# Design review: a minibinder against a Lactococcus formosensis HRDC domain-containing protein

The target was the HRDC domain-containing protein of Lactococcus formosensis, possibly a single domain of it.

Target sequence: MNRGLLKMRRLSGGCFAFGLSGDGLAHLLNPKPLLAQPPEFSRADILRFEQELTLFEQLRVWRSHATRRLRERYLGLQVFEVATNFILKRIAHERPHTMEDLDDYGLSEEVLKNYGKEILELIHEAD

Starting binder: SLMEELIRLVEESDFPPEVKEVLILAIRYDFTGDKELARQISALVEENPGNPWIDAFSKFNRL

A model of the two together, with the target as the first chain:
């Protein structure tokens, strides 16, 4: 019985969702025999995915507001220049809890200085 | 680049071609914000109703 992909759905560190569940991404990063269809997820896994998506949506709302404020100084600033979706999805999955941890995600010094505490508050409230 | 490494892993995988296509578009969109990619992803999802991999993608991925 091949249990590799079911066990991989619990993998952390460096894994993140780009269009499939965590098991799909874990498969890409640590390949196993092909699955005929996506794995079924436990209720706990589904709740965890839904919490991650909720935090991601809150981060997208934050990014939209932050971009609007920053456009006062940076005409034509795009939301992905403030933070890419990749960065936001990593944050939503890994949930850094300190400014020191948050510094490793690729946000600019200005974004961290002006908005880092707000991002951490969103993470804290999602816990 | 990390984007190109992830795309290479998808290309080398055994996923069905339509799954590979939506994943590669999603990876590119998540790094670039090119809104044409978001439109193409939405169209591809709508063109593949009932595909369990595409349905899982739609359920757990947000643009």
């Amino acid at each position: 019985m091949n249990r590799g992909l079911l066990k991989m759905r619990r993998l952390s560190g460096g894994c993140f969702a780009f269009g499939l569940s965590g098991d799909g991404l874990a498969h890409l990063l640590n390949p196993k025999p092909l699955l005929a269809q996506p794995p079924e997820f436990s209720r706990a896994d589904i709740l965890r995915f839904e919490q991650e998506l909720t935090l991601f949506e809150q981060l997208r709302v934050w990014r939209s507001h932050a971009t609007r404020r920053l456009r006062e100084r940076y005409l034509g600033l795009q939301v992905f220049e403030v933070a890419t979706n990749f960065i936001l999805k990593r944050i939503a999955h890994e949930r850094p809890h300190t400014m020191e941890d948050l510094d490793d995600y690729g946000l600019s010094e200005e974004v961290l200085k002006n908005y880092g505490k707000e991002i951490l508050e969103l993470i804290h409230e999602a816990d | 680049s990390l984007m190109e490494e992830l795309i290479r892993l998808v290309e080398e995988s055994d996923f069905p071609p339509e799954v590979k296509e939506v994943l590669i578009l999603a990876i590119r969109y998540d790094f670039t914000g090119d809104k044409e990619l978001a439109r193409q992803i939405s169209a591809l999802v709508e063109e593949n109703p009932g595909n369990p991999w595409i349905d899982a993608f739609s359920k757990f991925n947000r643009l």

All structures and effects described here were predicted, and none was measured.

## 1. F57R

F57R, in binder helix 4, was far inferior to the starting design by the score. F57 had rested against target G19, whereas the arginine found no stable partner. The binder shifted, losing packing against target L35, P38 and F41 at other helix 4 positions. The backbone exposed by a glycine probably suited a flat ring better than a charge.

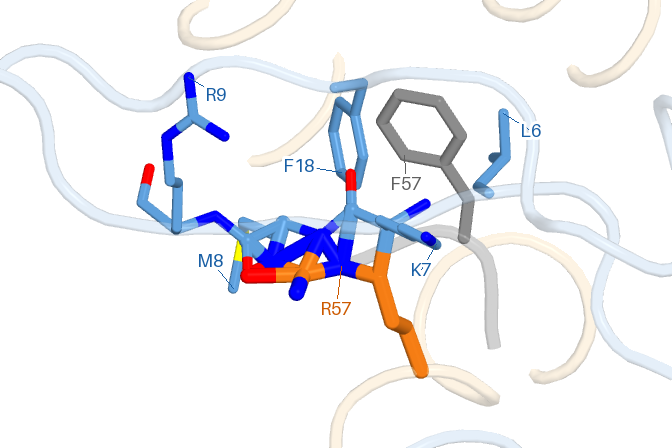
F57R near target M8, R9 and F18, with the old binder overlaid on the new pose, the old side chain gray, the new one orange and target residues blue. These views use one predicted model apiece and draw its polar contacts as dashes; the text follows the consensus of the predictions, so the two can differ.

## 2. R62N

By the model, R62N in the binder's C-terminal loop made binding much less likely. R62 had lain against target L53 and F56, and asparagine, probably too short to reach them, held no lasting contact. The flanking hydrogen bonds, from binder N61 to target K89 and from the binder's L63 backbone to target N85, also disappeared.

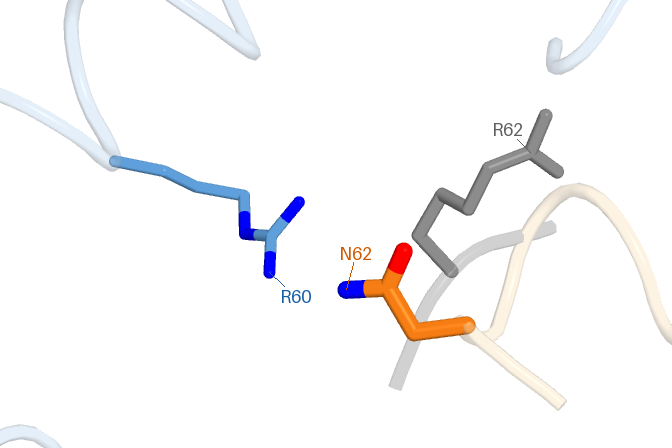
R62N near target R60, with the old binder overlaid on the new pose.

## 3. R62E

The R62E candidate was far inferior by the score. Glutamate also lost target L53 and F56, suggesting a need for arginine's long side chain and perhaps its charge. The pose moved, bringing binder F15 onto target L34 but separating binder Y29 from target F80 and breaking hydrogen bonds to target N85 and K89.

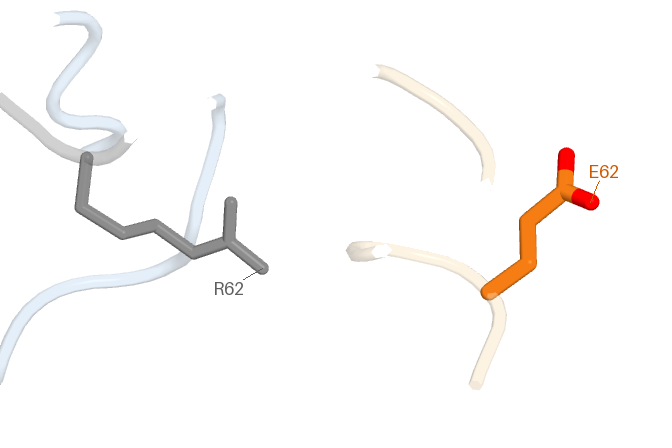
R62E, with the old binder overlaid on the new pose and no target residue close enough to draw.

## 4. Y29L

With Y29L in helix 2, the binder was much less likely to bind, by the model. Tyrosine had packed against target F80, an aromatic pairing that the smaller leucine apparently could not replace. The binder moved and lost hydrogen bonds to target N85 and K89.

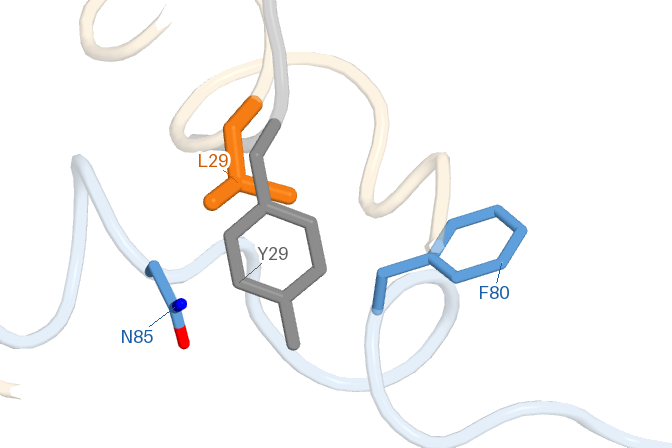
Y29L beside target F80 and N85.

## 5. W53Y+N61F

W53Y+N61F, in helix 4 and the terminal loop, was about level by the score and was not kept. Binder position 53 left target L35, Q37 and P38 for target L29. Position 61 exchanged packing on target G19 and a hydrogen bond to target K89 for glancing contact with target A17 and K89. The pose shifted and shed further helix 4 packing, so the contacts did not explain the even result.

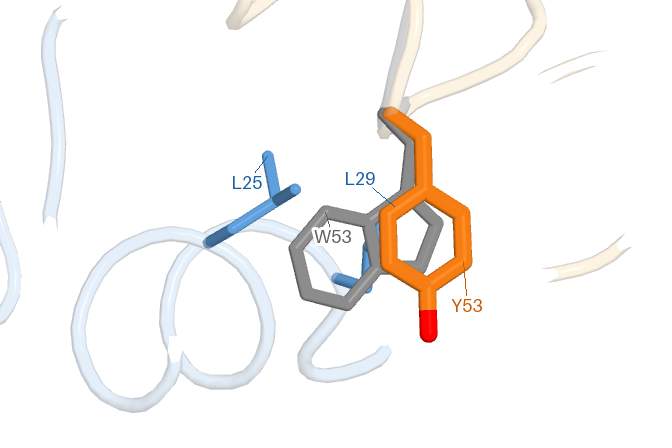
W53Y near target L25 and L29, with the old binder overlaid on the new pose.

## 6. L2F+F60Y

The score rated L2F+F60Y, in helices 1 and 4, inferior to the parent sequence. Binder F2 kept target F86 and added target R10 and L11, while Y60 retained target F41 and F49. Elsewhere, however, binder W53 left target L35, R62 left target F56, and N61 lost its hydrogen bond. These losses may have outweighed the added packing, though neither substitution could be blamed alone.

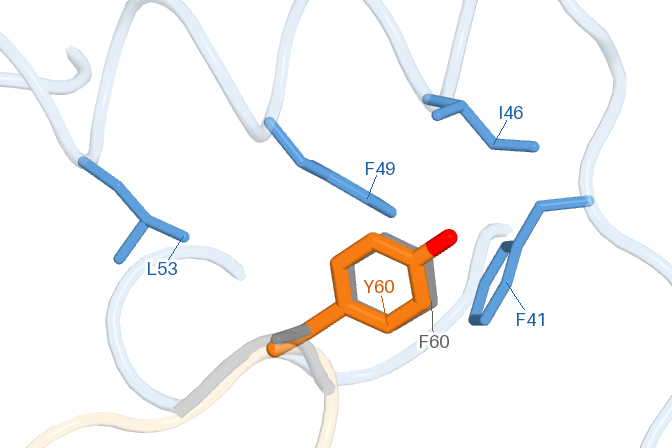
F60Y among target F41, I46, F49 and L53.

## 7. D30E+L63F

D30E+L63F, in helix 2 and at the C-terminus, was much less likely to bind, by the model. Binder D30 had made backbone hydrogen bonds with target N85 and F86, a further hydrogen bond to N85 and a salt bridge with target K89. The binder's L63 backbone had also bonded to N85. This candidate could not be placed reliably. Glutamate's extra methylene may have disrupted the network, but the terminal ring could also have been responsible.

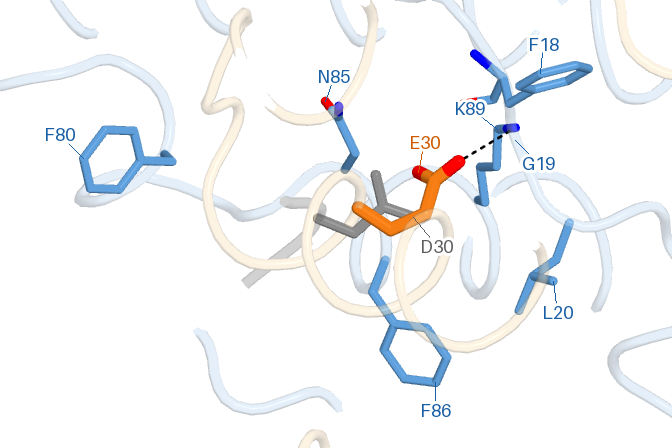
D30E with target F18, N85, F86 and K89.

## 8. L6M

L6M, in helix 1, was superior by the score and became the parent sequence. Leucine had packed against target F16 and F18, whereas methionine lay against target F86. Its flexible, unbranched chain may have fitted more easily against that ring.

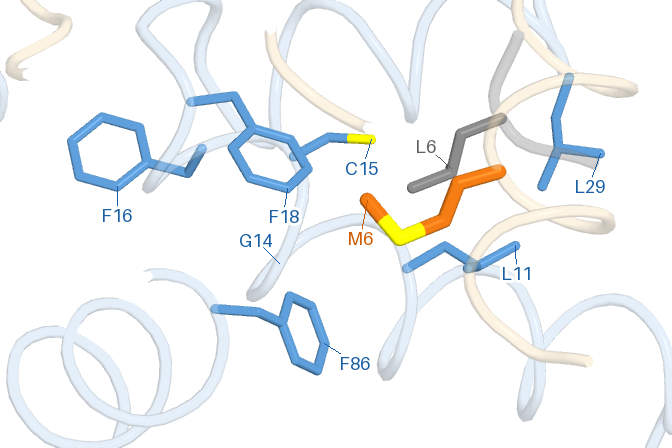
L6M among target F16, F18 and F86.

## 9. T32F

Adding T32F in helix 2 made binding much less likely, by the model. Like threonine, phenylalanine only grazed target F80. The pose changed, giving helix 1 new contact with target M8 but costing binder Y29 its packing on target F80, D30 a hydrogen bond to target N85, and R62 its contact with target F56. The added bulk appeared to displace useful interactions.

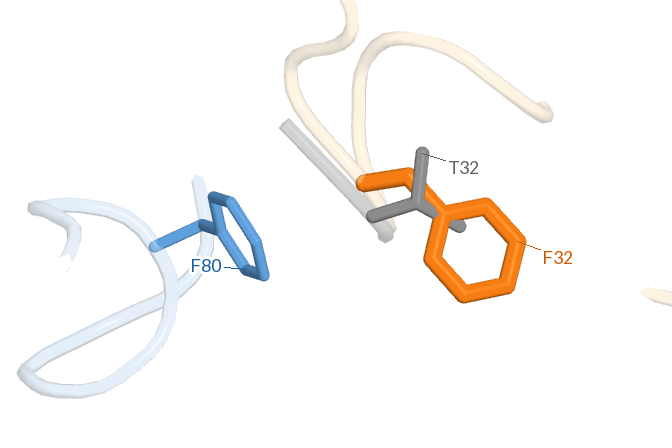
T32F beside target F80.

## 10. L2Y

The helix 1 substitution L2Y was inferior by the score. Both side chains packed against target F86, so the contacts offered no explanation. Together with the earlier candidate containing L2F, it hinted that leucine suited this position better than an aromatic ring.

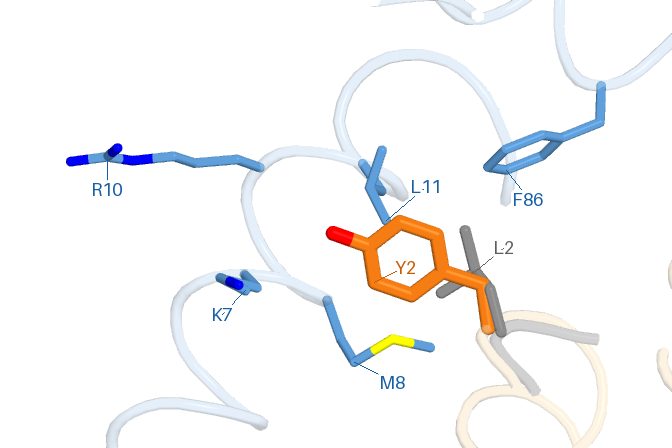
L2Y near target R10, L11 and F86.

## 11. P52K

P52K, in helix 4, was less likely to bind than the parent sequence, by the model. Lysine preserved the contact with target P38, yet binder Y29 lost target F80, R62 lost target F56, and L63 lost its backbone hydrogen bond. Proline's rigidity may have helped position these distant residues.

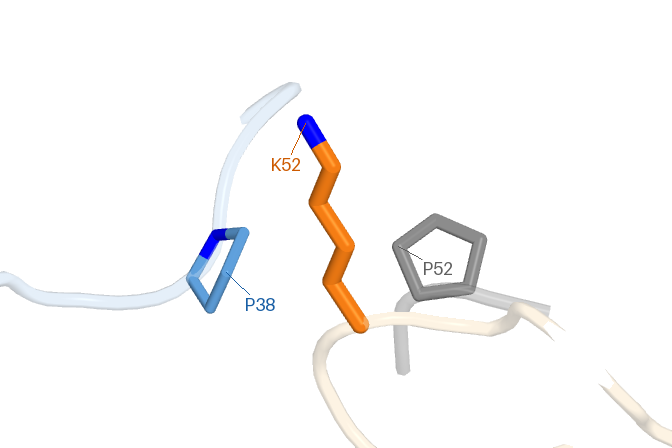
P52K against target P38.

## 12. N61P

In the terminal loop, N61P proved far inferior by the score. Asparagine had sat against target G19, while proline made no persistent contact. As the binder shifted, W53 left target L35, F60 left target F49, and L63 lost its bond to target N85. Proline's restricted backbone and missing amide hydrogen plausibly distorted the exit from helix 4.

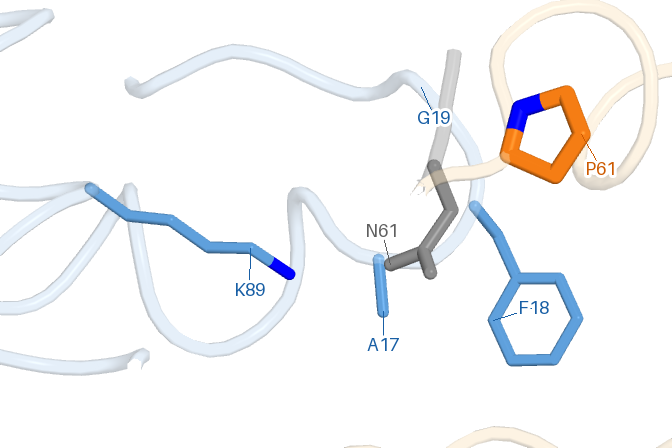
N61P near target A17, F18, G19 and K89.

## 13. W53Y+N61R

The model judged W53Y+N61R much less likely to bind. Binder W53 had covered the target loop from L35 to P39, whereas tyrosine, in an altered pose, met target F18 and P38. Binder R61 lost target G19 and settled on nothing else. W53Y had also appeared in the level fifth candidate, which cast suspicion on arginine, but the parent sequences differed and neither substitution was isolated.

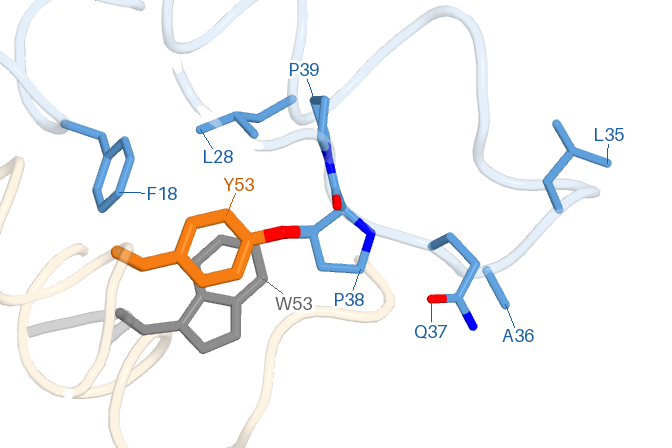
W53Y with target F18 and the loop from L35 to P39.

## 14. F60W+L63T

F60W+L63T, in helix 4 and at the C-terminus, came out far inferior by the score. Binder W60 kept target F41 but exchanged target F49 for I46, and T63 lacked the backbone hydrogen bond to target N85. The pose moved, and binder R62 left target F56. Either the larger ring or the branched threonine could have unsettled this end of the binder.

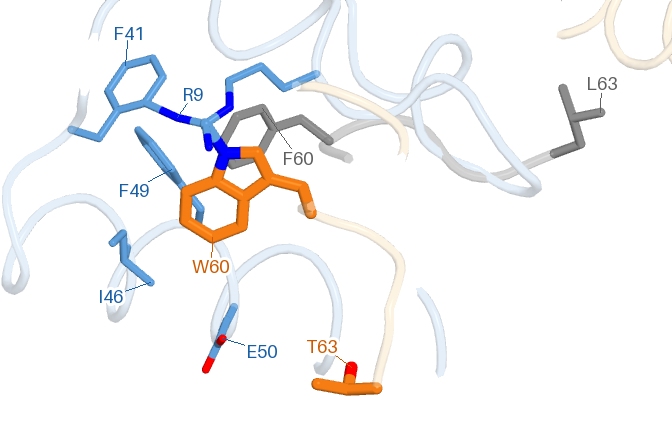
F60W+L63T with target F41, I46 and F49, the old binder overlaid on the new pose.

## 15. A56L+K59R

A56L+K59R, both in helix 4, was more likely to bind, by the model, and was carried forward with L6M. Alanine had touched target P38, while leucine reached the hydrophobic target residues L20 and F41. Lysine had only brushed target L53, while arginine formed a salt bridge with target E50. The pose adjusted, and binder F60 gained target I46. Fuller packing and charge pairing may both have helped, but their shares were not separated.

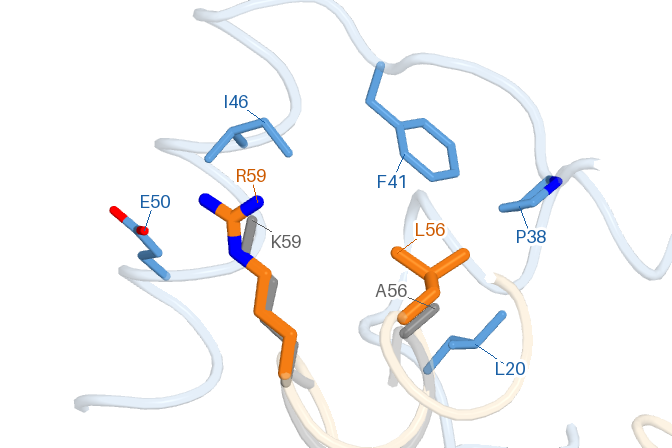
A56L+K59R with target L20, P38, F41, I46 and E50.

## 16. L23K+L63V

By the score, L23K+L63V, in helix 2 and at the C-terminus, was far inferior. Binder L23 had only skimmed target G19, and the L63 backbone had bonded to target N85. No dependable pose emerged, leaving the cause uncertain. Lysine might have disturbed the binder's own hydrophobic packing, or valine its terminal backbone.

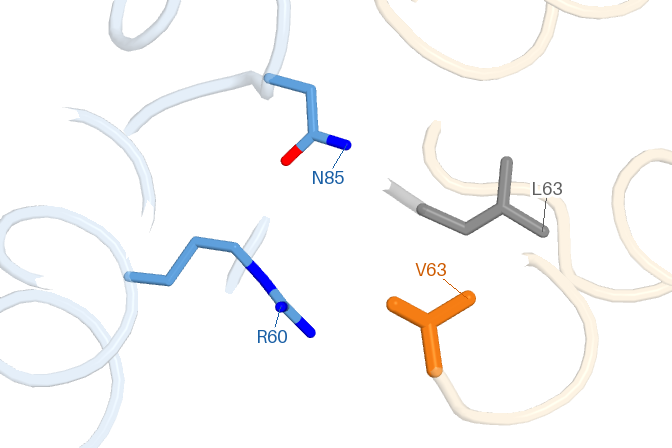
L63V near target R60 and N85, with the candidate overlaid on the earlier design's pose.

## 17. F31V+F60L

F31V+F60L, in helices 2 and 4, left the candidate much less likely to bind, by the model. Binder V31 still met target F86, and L60 kept target F49 but lost I46. In the shifted pose, binder L56 gained target P38, but W53 lost a hydrogen bond to the target A36 backbone, R59 its salt bridge, and R62 its packing on target L53. One or both smaller side chains probably underfilled the interface.

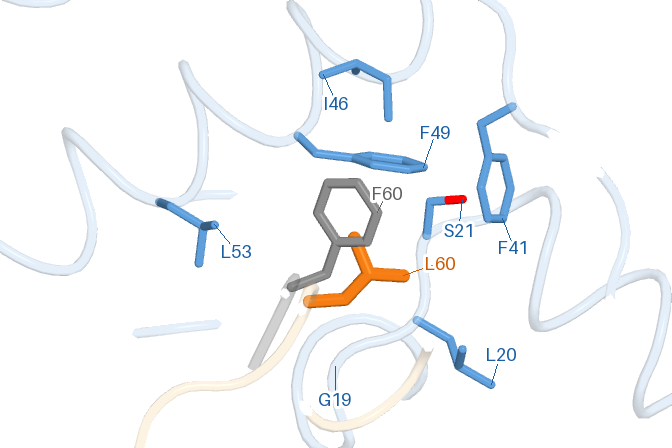
F60L among target F41, I46, F49 and L53.

## The resulting design and what the target favored

The best design was candidate 15, carrying L6M+A56L+K59R. It was superior to the start by the score, and its interface was predicted with confidence.

Final binder: SLMEEMIRLVEESDFPPEVKEVLILAIRYDFTGDKELARQISALVEENPGNPWIDLFSRFNRL

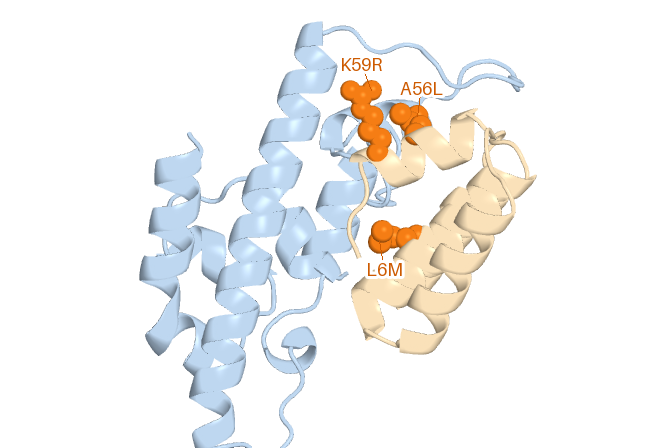
The final complex, with the target pale blue, the binder pale orange and the side chains changed by L6M+A56L+K59R as orange spheres.

The predictions favored hydrophobic packing around a polar anchor. That anchor was binder D30, a short acidic residue bonded to target N85, F86 and K89, supported by hydrogen bonds from binder N61 and the L63 backbone. Nearby, the binder's aliphatic L2, flexible M6 and aromatic F31 covered target F86, with M6 also reaching target F18 in the final complex. Binder Y29 supplied a ring for target F80.

Along helix 4, the model favored rigid P52 and broad W53 against the target loop around P38, a larger aliphatic residue at 56 for target L20 and F41, and phenylalanine at 60 for target I46 and F49. Binder arginines at 59 and 62 paired with target E50 and E57, respectively, and R62 also lay across target L53 and F56.

The predictions argued against arginine at binder position 57, shorter polar residues at 62, leucine at 29, a bulky ring at 32, proline at 61 and, less strongly, tyrosine at 2 or lysine at 52. Substitutions at 23, 30, 31, 60 and 63 fared poorly but were tried only in pairs, so their individual costs remained uncertain. New contacts alone were a poor guide, since several inferior candidates gained packing while losing hydrogen bonds to target N85 or K89.